Engineer: The target is a thioredoxin family protein from Myxococcia: MAHTIDILFFDGCPHVERARRVVRLAIAWAGVAEPVAIREIRVADDGEARSRRFLGSPTVRVDDCDVDATGGRRDDFGIQCRIYETDGRLVPAPPVEWIVAALCRQVVRSCARP

The starting design is a nanobody: QVQLVESGGGSVQAGGSLRLSCAASGYTLSDYIVGWFRQAPGKEREGVAALLVGDGITYYADSVKGRFTVSLDNAKNTVYLQMNSLKPEDTALYYCAAVGTAKVGLTGPRAYDYWGQGTQVTVSA

Predicted structure:
């Protein structure tokens, strides 16, 4: 089974490139058997942000699940920057560790395969 | 085409240190991910560490975190693996590998286009 990583962003976000690069590091690290597809999804306005449940740029999802475990409790959707907290630090894109962890959860499901 | 040559392997006693080098030729590594892998006899090749060269972002296997450090010398186009507090379990053939950051598809060892021939590390009790 292939995995999909979605990178959601608004035009002009200064942190999208960091998200692109940490996603690729996570892919190169993960030992899943199947290829991983990356989709980049531009969010144009607040209406689309609400419909896509977009908390801000950049957002990273693995197989439709936000890599930030706390993201599901939020509903402040909008065209805005998204800041992440890890180990007491604020960072402008998801830590690579969260993306690797999300792929490993998919690997565990794949390991329960036939 | 990128060519990778590992060096710095050898034999040490447990608790010792070694520094492995991965010298790249043909291309500058700035847009590459460099990975360190190892394979012990009878085991599958496993990831040890990875470096997103342009950003300096690193990731380590749990088994080596805190003991191993990846670094880059841009002037020499060389990535290092500093291995401290070595254990007999670290005994393996160590490989460096590289892939252009923008080349996405396969994961883990299969993501990498370029591989060195490996350098042996042996840690005696």
């Amino acid at each position: 089974m292939a995995h999909t990583i979605d990178i959601l962003f608004f035009d002009g976000c200064p942190h999208v490139e960091r998200a692109r690069r940490v996603v690729r590091l996570a892919i190169a690290w993960a030992g899943v058997a199947e290829p991983v597809a990356i989709r980049e999804i531009r969010v144009a306005d607040d209406g689309e942000a609400r419909s896509r449940r977009f908390l801000g740029s950049p957002t990273v999802r693995v197989d439709d699940c936000d890599v930030d475990a706390t993201g599901g409790r939020r509903d402040d959707f909008g065209i805005q920057c998204r800041i992440y907290e890890t180990d007491g630090r604020l960072v402008p894109a998801p830590p690579v560790e969260w993306i690797v962890a999300a792929l490993c959860r998919q690997v565990v499901r794949s390991c329960a395969r036939p | 085409q990128v060519q990778l040559v590992e060096s710095g392997g050898g034999s040490v006693q447990a608790g010792g240190s070694l520094r492995l080098s991965c010298a790249a030729s043909g291309y500058t590594l700035s847009d590459y991910i460099v990975g360190w892998f190892r394979q012990a006899p009878g085991k599958e090749r496993e990831g040890v560490a990875a470096l997103l060269v342009g950003d300096g972002i690193t990731y380590y296997a749990d088994s080596v975190k805190g003991r191993f450090t990846v670094s880059l010398d841009n002037a020499k186009n060389t990535v290092y693996l500093q291995m401290n507090s070595l254990k007999p379990e670290d005994t393996a053939l160590y490989y460096c590998a590289a892939v252009g950051t923008a080349k996405v598809g396969l994961t883990g060892p299969r993501a990498y286009d370029y591989w060195g021939q490996g350098t042996q590390v042996t840690v005696s009790a």

How does it sit?

Analyst: Every structure and binding effect discussed here is a computational prediction, not a measurement. Numbering is sequential along each chain, with no antibody scheme.

The nanobody lies over the target helix carrying R21 to A30. In CDR1, I33 rests against target R24, L25 and A28. In CDR2, L52 and D55 meet target R21, D55 through a salt bridge, and I57 covers target L25. Binder A50, Y59 and framework A61 gather around target W29. CDR3 follows the helix to its end, where binder T107 and G108 hydrogen-bond to the target backbone. Each design is compared with the parent, the best so far.

Engineer: Can T107L/Y112F be regarded as beneficial for engaging the target?

Analyst: No, it is predicted to be detrimental, so the parent stays. Binder T107 hydrogen-bonds to the backbone of target A30 and leans on V32, whereas leucine, lacking a hydroxyl, only grazes target P35. F112 keeps tyrosine's contact with target A28. The lost hydrogen bond is a plausible cause, though the swaps aren't separated.

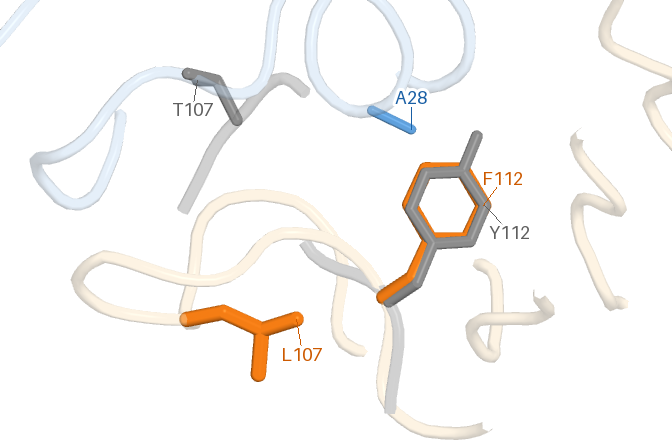
T107L/Y112F near target A28, with the old binder laid onto the new pose, old side chains gray, new ones orange and target residues blue. The close-ups each come from a single predicted structure, whose polar contacts are dashed; the description keeps to bonds found in a majority of the models.

Engineer: Does G105Q reduce the binder's affinity?

Analyst: No, it raises predicted affinity, and this design becomes the parent. Glycine skims target P35 and V36, and glutamine adds only a faint touch on I27. Elsewhere, binder L52 gains target V22. These small changes don't clearly explain the improvement.

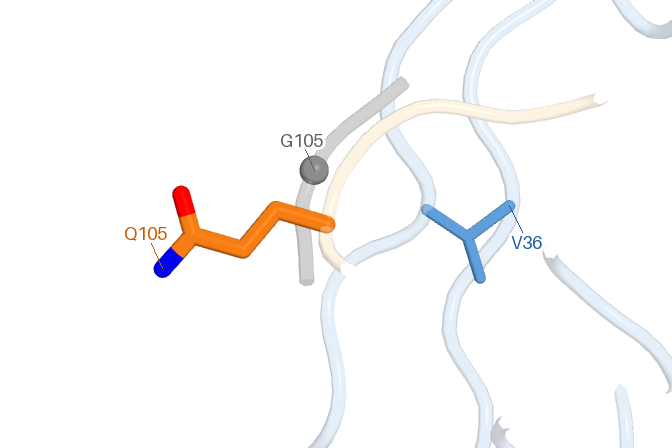
G105Q beside target V36.

Engineer: Tell me what V104D/T107V/Y112F does to affinity.

Analyst: It lowers computed affinity and is dropped. Binder V104 lies against target R24, I27 and A28; aspartate trades that packing for a salt bridge with R24. V107 loses threonine's hydrogen bond to target V32 and pairs its backbone with V36, while F112 adds target L25. The pose shifts, separating binder I57 from target L25 and binder A61 from target W29. The new contacts apparently don't repay the disturbed grip on the helix.

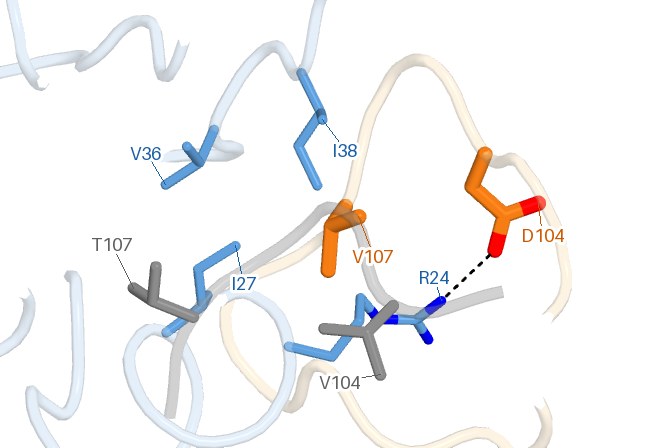
T107V and V104D with target R24, I27, V36 and I38, the old binder laid onto the new pose.

Engineer: Is A102V beneficial for engagement?

Analyst: No, it is predicted to be strongly detrimental, and the parent stays. Both side chains only brush target R24, and binder I33 gains target A28, so contacts don't explain the loss. Valine branches next to the backbone and might strain the shape of CDR3.

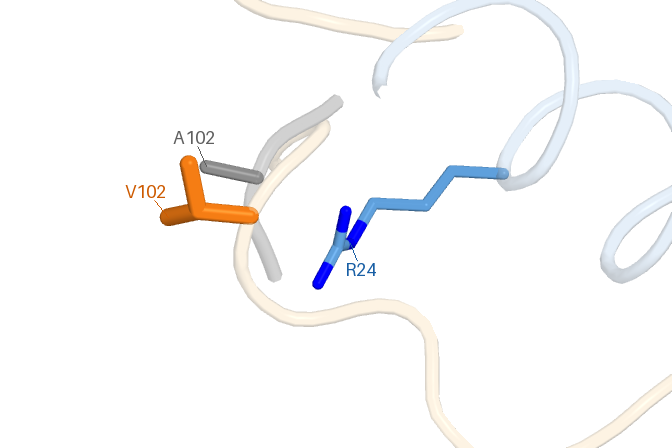
A102V beside target R24.

Engineer: Does T107K/G108W reduce affinity?

Analyst: Yes, modelled affinity falls, so neither swap is kept. Lysine finds no stable contact where threonine holds target I27 and V32. Tryptophan lies along target V32 to P35 but gives up glycine's backbone hydrogen bonds to I27, A28 and A30. A helix end exposes carbonyl groups, which small residues probably approach more easily.

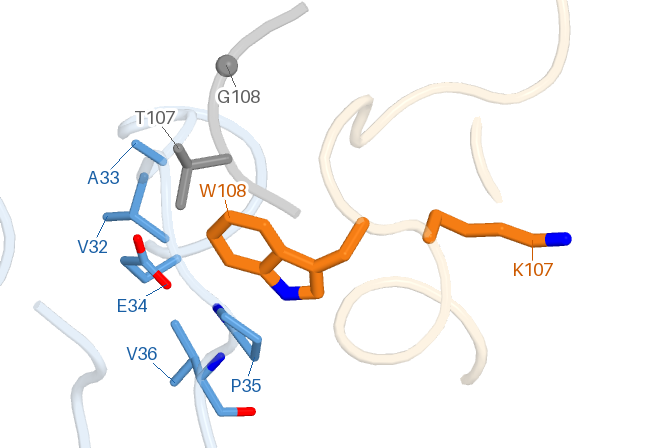
T107K/G108W with target V32 through V36, the old binder laid onto the new pose.

Engineer: What does T101V/T107S do to affinity?

Analyst: It raises predicted affinity, giving a new parent. V101 covers target R21 and R24 as threonine does. Serine keeps the hydroxyl at 107 without the methyl, and its hydrogen bonding extends from the backbone of target V32 to I27 and G31 too. Target R21 also gains a backbone hydrogen bond from binder S30 and a salt bridge with binder D31, while binder Y112 eases off target A28. Serine may fit the helix end better, but neither swap can take sole credit.

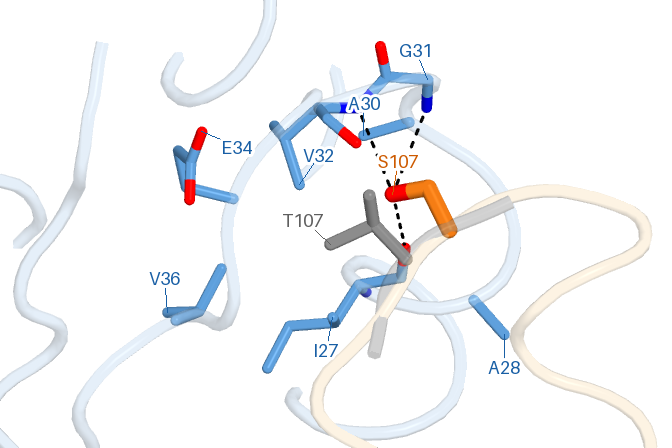
T107S among target I27, A28, A30, G31, V32, E34 and V36.

Engineer: Can D31N/A102P/Q105G be regarded as beneficial?

Analyst: No, it is computed to be very detrimental and is discarded. Neutral N31 loses the salt bridge to target R21, which also parts from binder S30 and V101. P102 presses more closely on target R24 than alanine does, and G105 loses the backbone hydrogen bond that Q105 now makes with target V36. Proline's rigidity may distort CDR3, though its share is uncertain.

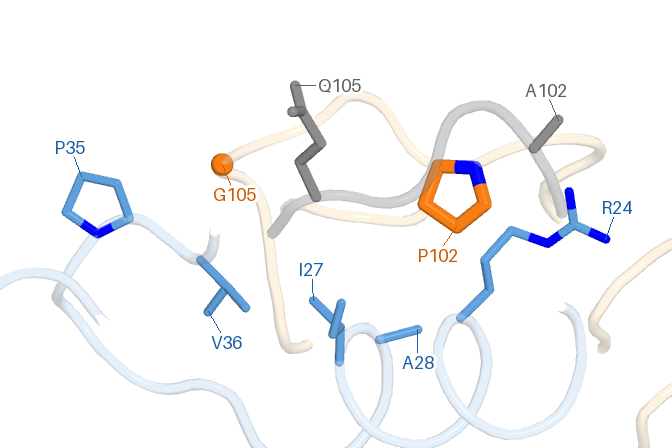
Q105G and A102P with target R24, I27, A28, P35 and V36.

Engineer: Does Y112G weaken binding?

Analyst: Yes, predicted binding is far weaker, so tyrosine stays. It only grazes target A28 in the parent, yet with glycine that touch goes and the pose moves. Binder S30 and D31 lose target R21, and binder V101 loses target R24. I infer that the ring supports the binding loops, a job that needs little direct target contact.

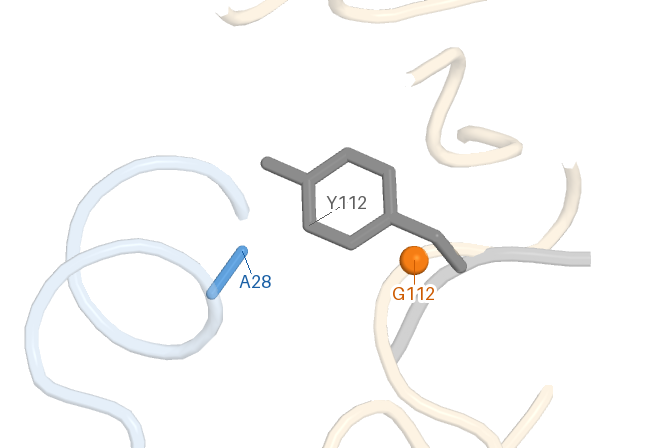
Y112G near target A28.

Engineer: Tell me what L106G does to affinity.

Analyst: It leaves expected affinity about the same, and the parent stays. Leucine rests on target P35, while glycine just skims I27 and A28. That hydrophobic contact seems to contribute little.

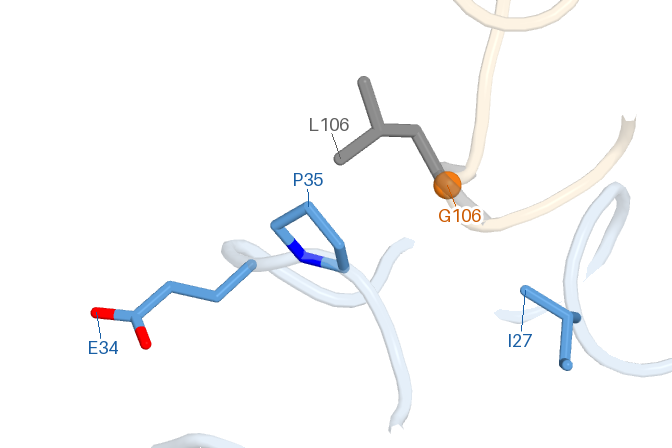
L106G with target I27, E34 and P35.

Engineer: Does D55T/I57L benefit engagement?

Analyst: No, it is predicted to be detrimental and isn't kept. T55 still touches target R21 but has no charge for the salt bridge. L57 moves from target L25 to R21 and V22, while binder L52 loses V22 and binder S30 and V101 lose R21. The missing charge, the altered branching or both could be responsible.

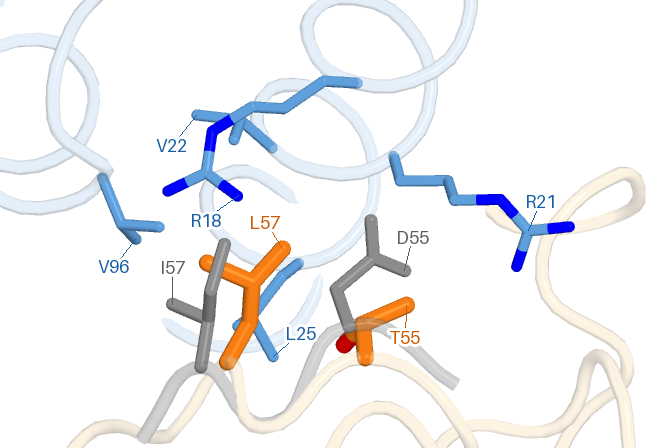
D55T/I57L with target R18, R21, V22, L25 and V96.

Engineer: Does A102R reduce affinity?

Analyst: No, computed affinity stays about level, and the parent is retained. Where alanine brushes target R24, arginine reaches a salt bridge with target E17. Binder Y112 regains target A28, but binder V104 loses its backbone hydrogen bond to R24, so gains and losses may cancel. Since arginine is tolerated, size alone can't explain valine's result.

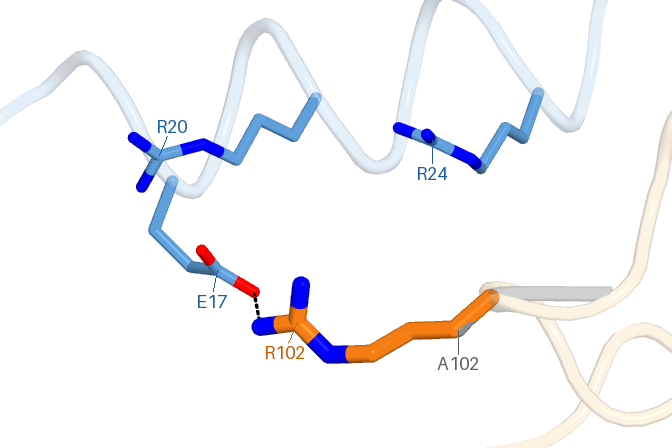
A102R with target E17, R20 and R24.

Engineer: What does D31Y do to affinity?

Analyst: It leaves predicted affinity essentially unchanged and isn't carried forward. Tyrosine finds no lasting contact, and target R21 loses both the D31 salt bridge and the hydrogen bond from binder S30. Those links appear dispensable, which suggests that losing them doesn't explain the D31N/A102P/Q105G result.

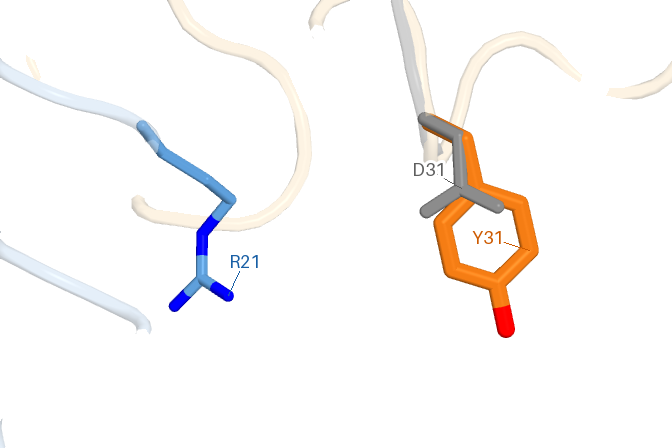
D31Y near target R21.

Engineer: Can L52K be regarded as beneficial?

Analyst: No, it is predicted to be severely detrimental, so leucine stays. L52 nestles against target R21 and V22; with lysine, the model cannot place the binder reliably. There are no trustworthy new contacts to read, but burying a positive charge beside an arginine and a hydrophobic patch is likely to be costly.

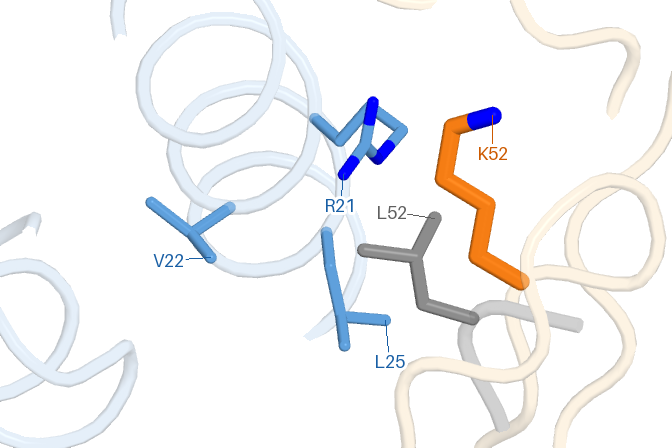
L52K with target R21, V22 and L25.

Engineer: Does S107F reduce affinity?

Analyst: Yes, modelled affinity drops sharply, and serine stays. Its hydrogen bonds to the backbone of target I27, G31 and V32 vanish, and phenylalanine settles nowhere on the target. Neighboring binder V104, Q105 and L106 also lose interactions with target R24, V36 and P35, respectively. This lone swap supports the idea that the site suits a small hydroxyl-bearing side chain.

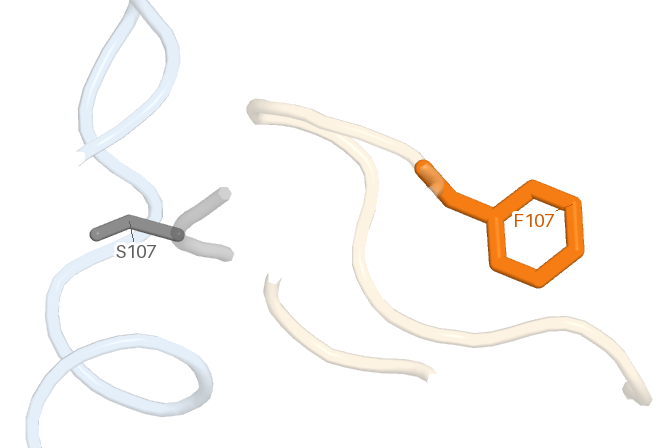
S107F with the old binder laid onto the new pose and no target residue near enough to draw.

Engineer: Tell me what V101T/A102W does to affinity.

Analyst: It leaves computed affinity about where it is, so the parent stands. Threonine touches target R21 and R24 more loosely than valine, and binder S30 and D31 let go of R21. Tryptophan, like alanine, only brushes R24, and binder Q105 gains a hydrogen bond to the backbone of target V36. Unless the swaps offset each other, both are tolerated.

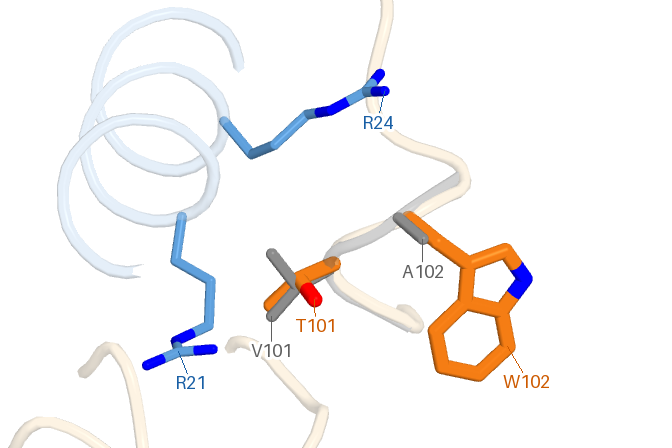
V101T/A102W beside target R21 and R24.

Engineer: Is D55N/I57L beneficial for engagement?

Analyst: No, it is expected to be detrimental and is set aside. Asparagine resembles aspartate in shape but is neutral, and it scarcely reaches target R21. L57 again leaves target L25 for R21 and V22, with the same losses at binder S30, L52 and V101. Both designs that neutralize D55 include I57L, so charge and packing remain entangled.

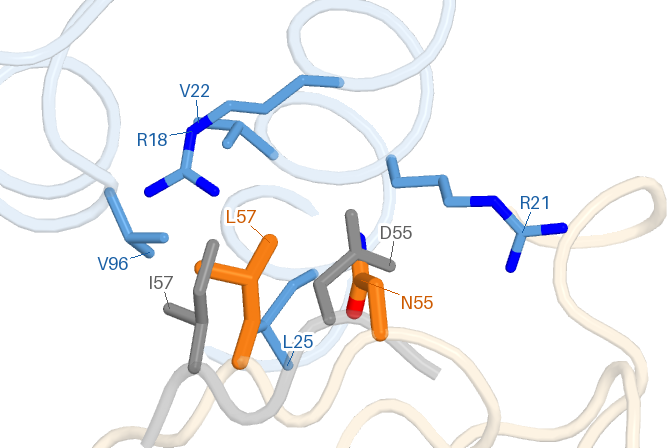
D55N/I57L with target R18, R21, V22, L25 and V96.

Engineer: Does G54R/G100L/Q105G reduce affinity?

Analyst: No, it raises predicted affinity, and this becomes the parent. R54 lies against target R21, which glycine only grazes, although this brings like charges together. Position 100 makes no stable target contact before or after. G105 keeps the backbone hydrogen bond to target V36, which needs no side chain, while binder S30 and D31 lose R21. Neighboring binder D55 might temper the repulsion, and L100 might steady CDR3, but the contacts don't establish a cause or single out a swap.

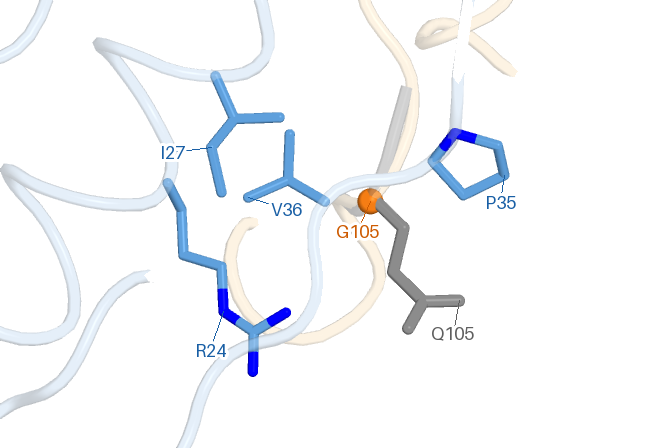
Q105G with target R24, I27, P35 and V36.

Engineer: What does L106R do to affinity?

Analyst: It leaves modelled affinity about the same, so the parent stays. Arginine exchanges leucine's packing against target P35 for light touches on I27, A28 and P35. With glycine also tolerated, this side chain seems to matter little.

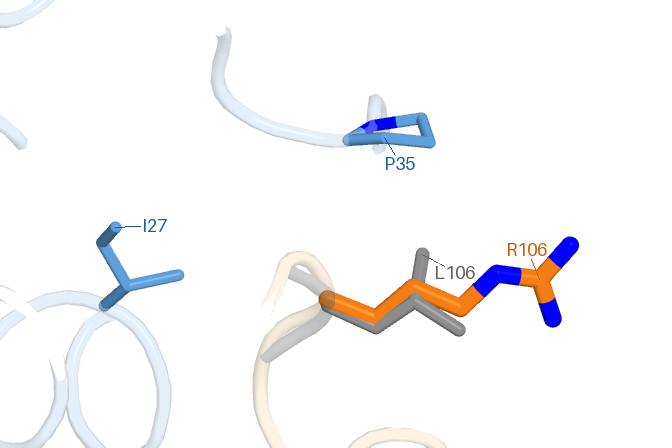
L106R with target I27 and P35.

Engineer: Which design is best overall?

Analyst: The one carrying G54R/G100L/T101V/T107S, with position 105 back at glycine. It is predicted to bind far better than the start, with a confidently modelled interface. Its sequence is: QVQLVESGGGSVQAGGSLRLSCAASGYTLSDYIVGWFRQAPGKEREGVAALLVRDGITYYADSVKGRFTVSLDNAKNTVYLQMNSLKPEDTALYYCAAVLVAKVGLSGPRAYDYWGQGTQVTVSA

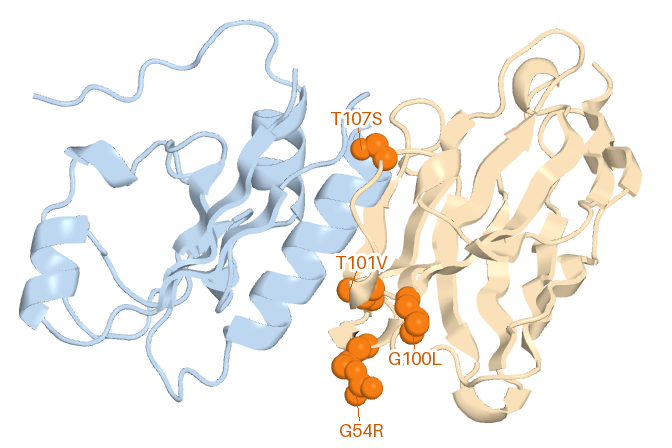
The whole final complex, with the target pale blue, the binder pale orange and side chains that differ from the start as orange spheres.

Engineer: What does this target want from a binder?

Analyst: The predictions favor hydrophobic cover along the target helix and hydrogen bonds at its end. Binder I33, L52, I57, V101 and V104 cover target R21 to A28, while binder A50, Y59 and A61 surround target W29. They favor acidic D55 facing target R21, together with isoleucine at 57. At the helix end, they favor a small hydroxyl-bearing residue at binder 107, serine in the best design, beside glycine at 108. Tyrosine at 112 is worth keeping, probably as loop support, while R54 and L100 are supported only as part of a combined change.

Binder positions 31 and 106 look permissive. The predictions argue against lysine at 52, bulk at 107, glycine at 112, and valine or possibly proline at 102. A new salt bridge is no assurance of better predicted binding when it comes at the cost of packing or backbone hydrogen bonds along the helix.